Reshaping a nanobody against a bacterial phosphoribohydrolase

The starting design was a 124-residue nanobody lying along a strand and neighboring loop of a bacterial cytokinin riboside 5'-monophosphate phosphoribohydrolase. All structures here were computed, so every effect on binding is a prediction, not a measurement.

Target sequence: MSDRTDEGSNEGSRDGGAIRSVCVFCGSRSGTNPAFSSSATALGQSLARRRQRLVYGGGNVGLMGILADAAIDAGGEVVGVIPAALLERELGHGSLTELRVVQTMHERKAMMADLSGAFVAMPGGFGTLDELCEILTWAQLGLHAKPVGVLNVAGYFDAFLEFLLRATRDGFLHDFDRELFLVDDDPDRLVEQLLTAPPRKARTVDDKIDRRVR

Starting nanobody: QVQLQESGGGLVQAGESLRLSCAASGGTSSINPMGWFRQAPGKEREFVASISRDGERQYAMDFVKGRFTISRDNSKNTLYLQMNSLKPEDTAVYYCAASESDKLSVRQKKYDYWGQGTQVTVSS

A model of the two together, with the target as the first chain:
């Protein structure tokens, strides 16, 4: 595969350093707490009001559908990325600005990342955690400097954050690794922080890790 | 009622281009998204690309992106598929489809009207 920028849309994630697209990882289900759905609505509305293109998994189920509908209803642009094999399960959304149908989950994650200048994880299952952990790993290794946010609705990520503290105590993470992402339970406040965050500065350890991985 | 007629298929060599056209007639005011599907020998019909009535929304299979371009001209009620850099695996019957729904879909069952298809054969 060529390592050149494959499509002009990858370059559209930022304009003069300003973030123009935000990728959201979220559940294909709605969960049991109404706060999850309310937060998906508020997040979609916040992105649209701030003229941010929403990039997400392309589905029309669960929080994915609620998020996309909210952004569309608020006049925002929405791009979905969905593997062909998941079209039936996730019910591809019919009203997006663009839907990219890819062949694999690896292609899905790569394209979502390439199209976006920042990332937000909302409540979700293994797919959400997979996507979040992958983008945090690449940030840790210095392979991108894009802001990452965790929308901790109703304390959903409390156990995850506690686990990261344990991983730090047991020597698998450094304290600065837990600073690779922002945490907030308010959607609009988290978006504001993401859009105003300065680019992460290179550190000697992270810089060495980045070169070794590449 | 609504009738879709494809044209522009044929036999070409790998690396060449073709432009498919699909003329819509008969009650075309009820048509919203239009799209292209293809069916290779021995395979199921698969989605290629679709475009909304106003041209502002597009859905597409990624593996053809960069080589195929969907467009429509509402003044002529015609859908197009520009196919560049053709490969033998692009050999298929290409079908034009249209829907009365304002929702785009990659699923063939969401399309109400279909053309008869036009054969595209790409030789090596």

Numbering runs sequentially along each chain, not by an antibody scheme. The binder's Gln58, Ala60 and Asp62, running from CDR2 into the framework, paired backbone to backbone with the target's Thr97, Leu99 and Val101. Its Arg57 and Tyr59 in CDR2, and Lys103 and Leu104 in CDR3, met the target loop around Gly94. Each mutant was built on and compared with the best design so far, called the template.

The first substitution, L104I, changed a leucine whose backbone hydrogen-bonded to that of target Gly94. Carrying it, the binder was predicted to bind worse than the template. The bond survived, but binder Lys65 lost its contacts with target Glu98 and Arg100. Branching nearer the backbone may have shifted the fit.

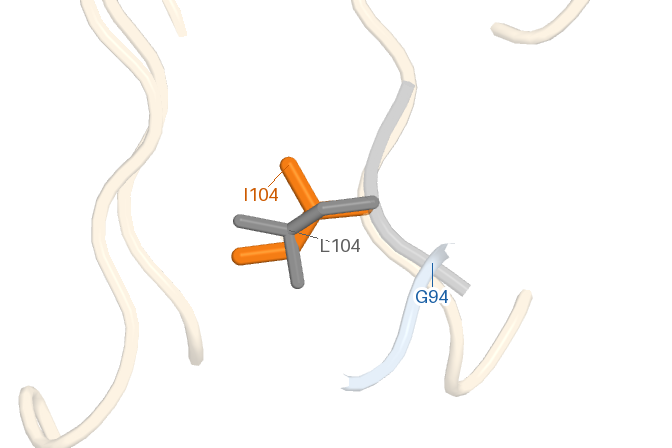
L104I beside target Gly94, with the old side chain in gray, the new one in orange and the target in blue. Dashes in these pictures mark polar contacts in a single prediction; a bond that most other predictions lack is treated as absent in the text.

In E56D/Y59G/L104E, the binder gave up Leu104, a glutamate that grazed target Thr97, and Tyr59, which hydrogen-bonded to the backbone of target His93, Ser95 and Leu96 and rested against Glu98 and Leu99. The complex was predicted to be far looser than with the template. No reliable binding arrangement emerged. Losing the tyrosine ring is a plausible cause, though it was not tested alone.

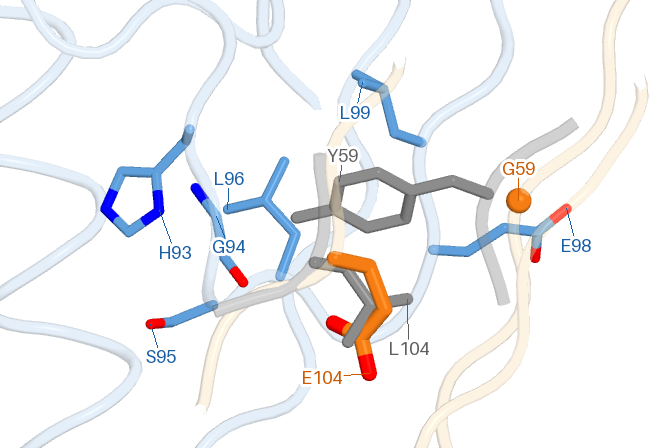
Y59G and L104E overlaid on the template's pose, near target His93 to Leu96, Glu98 and Leu99.

R57D/Y59R/V106I replaced the same tyrosine, the valine touching target Leu87, and Arg57, which hydrogen-bonded to the target's Gly94 backbone and lay against Leu96 and Thr97. Put simply, the modeled binder stuck far less tightly. It found no dependable position, perhaps because two neighboring grips on the loop changed at once.

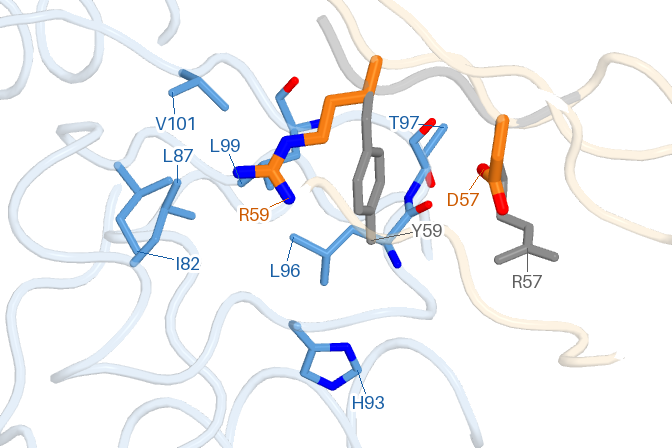
Y59R and R57D overlaid on the template's pose, with target residues including His93, Leu96, Thr97 and Leu99.

R57I changed only that arginine on the target loop. With isoleucine there, the binder was predicted to bind far worse. It could not be placed with confidence, which suggests that a short hydrocarbon side chain cannot replace arginine's reach and hydrogen bonding.

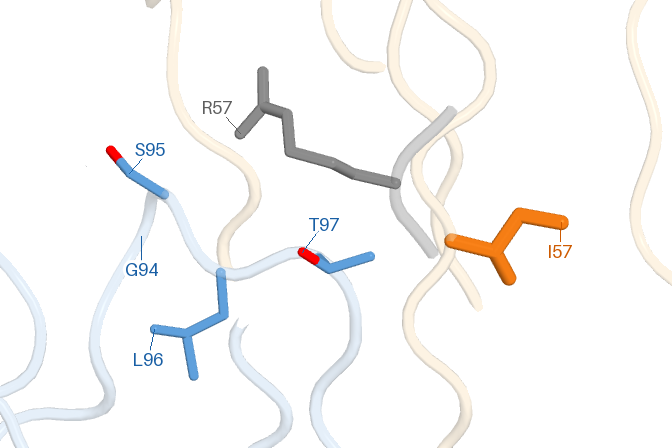
R57I overlaid on the template's pose, beside target Gly94 to Thr97.

Y59H/K103Q/V106Y altered the binder's Tyr59 and Val106 along with Lys103, which touched target Gly94 and hydrogen-bonded to Ser95. The computed complex was looser than the template's. Gln103 kept the lysine's contacts, and Tyr106 added a hydrogen bond to the target's Leu87 backbone. His59 still bonded to target Leu96 but not to His93 or Ser95, so the smaller ring may have cost more than was gained.

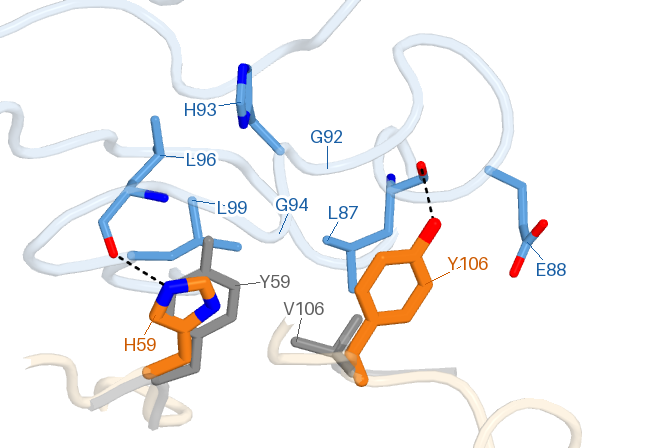
Y59H and V106Y among target residues including Leu87, Gly92, His93 and Leu96.

Q58E/L104F/R107S changed the backbone-paired Gln58 and Leu104, plus an arginine that brushed target Glu88 and Leu91. This binder was expected to stick far less tightly. Without a trustworthy arrangement to inspect, the effects of added bulk and more negative charge could not be separated.

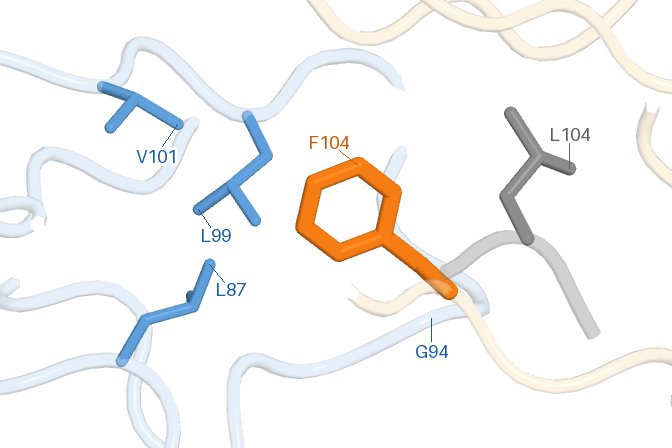
L104F with target Leu87, Gly94, Leu99 and Val101.

Q58W/Y59Q/V106L replaced the glutamine paired with target Thr97 and Leu99, the tyrosine on the loop and the valine against Leu87. Carrying these, the binder was predicted to bind far worse. No convincing complex formed, and the missing tyrosine was again a reasonable suspect.

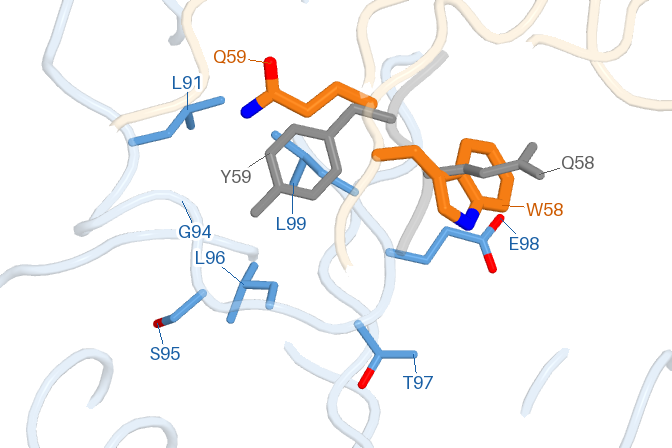
Y59Q and Q58W near target Leu91 and Gly94 to Leu99.

E56K reversed the charge of the binder residue that grazed target Thr97. The resulting complex was predicted to be tighter, and this mutant became the template. Lys56 made the same glancing contact, while binder Lys65 lost its salt bridge to target Glu98 and its packing against Arg100. These contacts do not explain the gain, though longer-range electrostatics might.

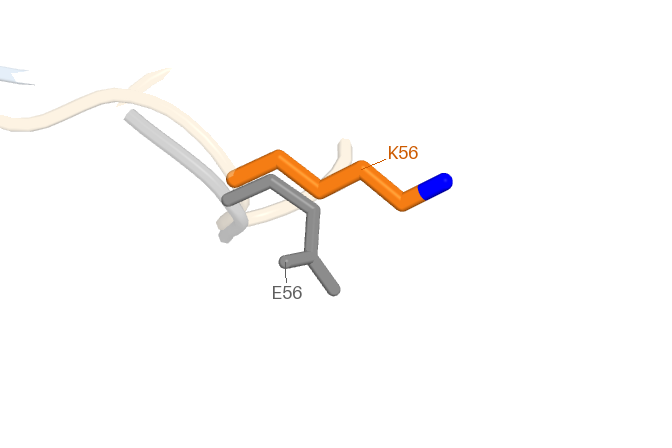
E56K on the binder, with no target residue close enough to draw.

Q108A trimmed a CDR3 glutamine that had no lasting contact with the target. In the model, the binder stuck about as before, so the template stayed. Alanine made no steady contact either, suggesting that this side chain mattered little.

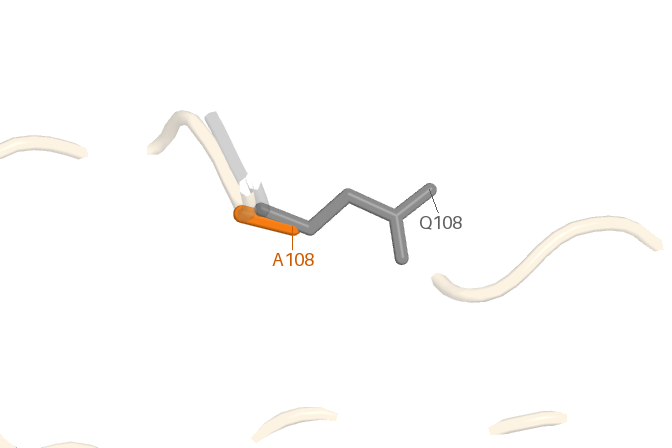
Q108A on the binder, with no target residue in drawing range.

R57L/L104K/V106I replaced Arg57, now bonded to the target's Ser95 backbone, and the binder residues meeting Gly94 and Leu87. With these substitutions, predicted binding was far worse than the template's. The binder had no reliable placement, echoing the earlier exchange of Arg57 for a hydrophobic residue.

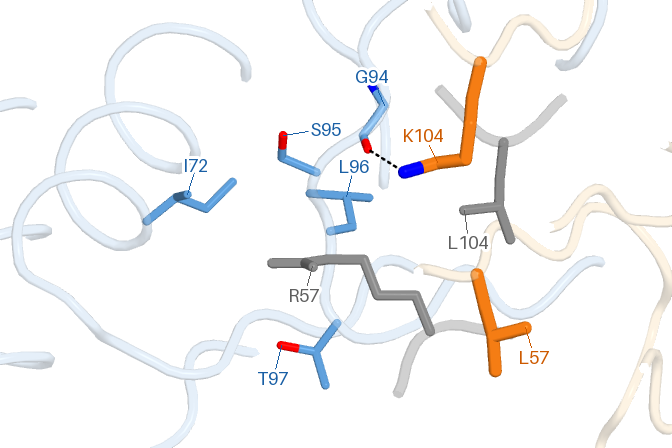
R57L and L104K with target Ile72 and Gly94 to Thr97.

Q58I changed the glutamine whose backbone paired with target Thr97 and Leu99. The modeled complex was tighter, and the substitution joined E56K in the template. Ile58 made the same backbone bonds. Isoleucine favors an extended strand, so it may have steadied the shape needed for pairing.

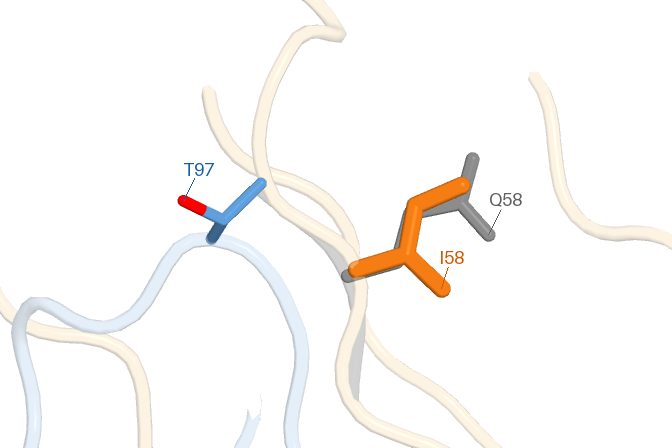
Q58I beside target Thr97.

S29F put an aromatic ring in place of a CDR1 serine with no stable target contact. The binder was predicted to stick less tightly. Phe29 found no steady partner either, so the contacts leave this loss unexplained.

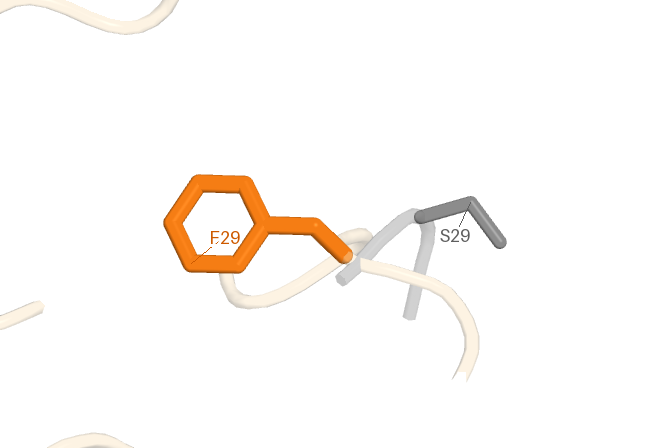
S29F on the binder, with no target residue near enough to show.

Q108E added a negative charge at the binder's unengaged Gln108. Carrying it, the binder was expected to bind much like the template, which was retained. Glutamate also made no lasting contact, consistent with the tolerance for alanine here.

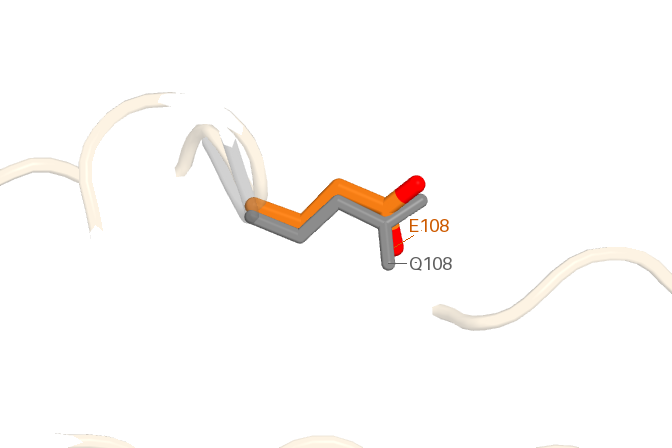
Q108E on the binder, with no target residue close enough to draw.

P33S/Q108E/K110E combined that substitution with others in CDR1 and CDR3, all at positions without steady target contacts. The complex was predicted to be tighter, and all three entered the template. None of the new residues engaged the target steadily, and binder Lys103 lost its hydrogen bond to target Ser95. An indirect effect on loop shape or charge is possible. Q108E alone had been neutral, but no single substitution can take the credit.

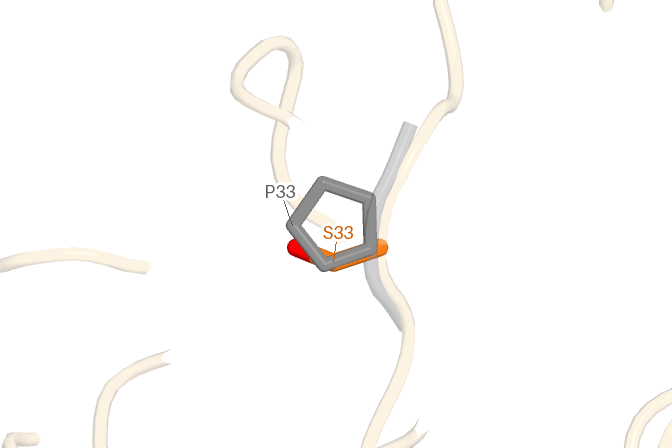
P33S on the binder, with no target residue in drawing range.

R57Y/I58N/K103Q changed the arginine and lysine meeting target Gly94, and the isoleucine paired with Thr97 and Leu99. Put simply, the computed binder stuck far less tightly. It settled into no credible position, plausibly because it lost both arginine's reach and isoleucine's strand preference.

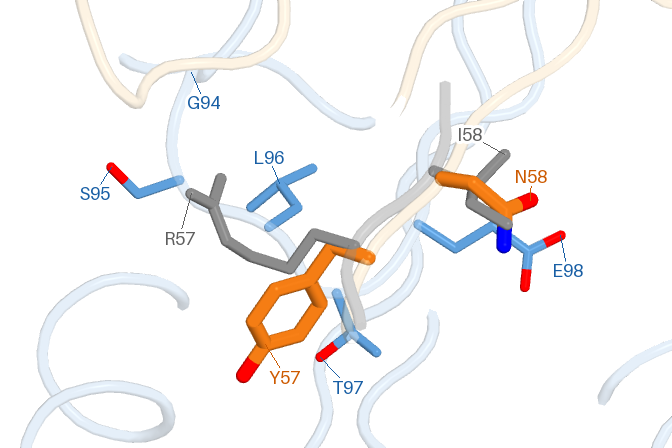
R57Y and I58N overlaid on the template's pose, beside target Gly94 to Glu98.

R57V/I58P/K103R changed the same three contact residues. Bearing these, the binder was predicted to bind far worse than the template. No dependable arrangement appeared. Besides the loss of Arg57, proline lacks a backbone amide hydrogen and may have disrupted strand pairing.

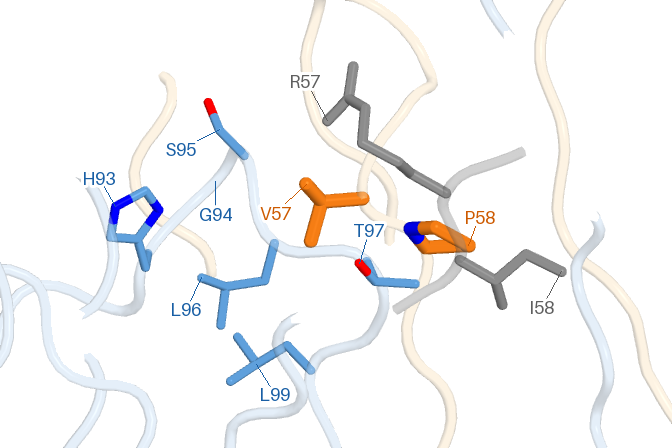
R57V and I58P with target His93 to Thr97 and Leu99.

The best design overall carried P33S/E56K/Q58I/Q108E/K110E and was predicted to bind far better than the start, with moderate confidence in its interface. It kept the original backbone pairing, while its Arg107 and Lys65 formed salt bridges with target Glu88 and Glu11, respectively.

Final nanobody: QVQLQESGGGLVQAGESLRLSCAASGGTSSINSMGWFRQAPGKEREFVASISRDGKRIYAMDFVKGRFTISRDNSKNTLYLQMNSLKPEDTAVYYCAASESDKLSVREKEYDYWGQGTQVTVSS

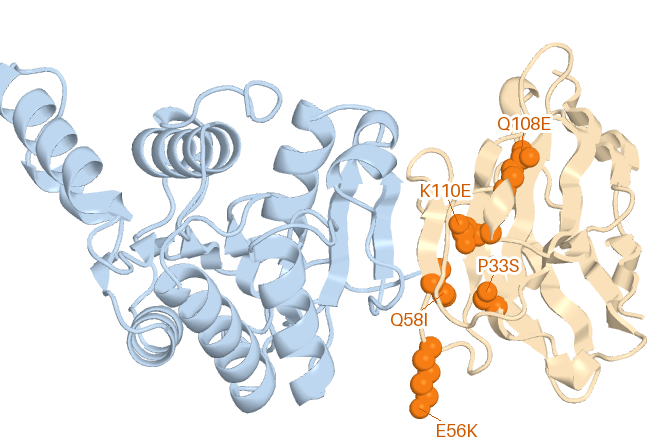
The whole final complex, with the target in pale blue, the binder in pale orange and side chains that differ from the start as orange spheres.

For this target, the predictions favor a binder whose positions 58, 60 and 62 pair with the backbone from Thr97 to Val101, with strand-friendly isoleucine at 58. Against the target's Gly94 loop, they favor long, hydrogen-bonding arginine at 57, tyrosine's ring and hydroxyl at 59, and leucine at 104. Around that core, they favor lysine at 56 and P33S/Q108E/K110E as a set. They argue against isoleucine at 57 or 104 and phenylalanine at 29. Above all, they favor keeping Arg57 and Tyr59: every mutant lacking either fared worse, although Tyr59 was only ever changed alongside other residues.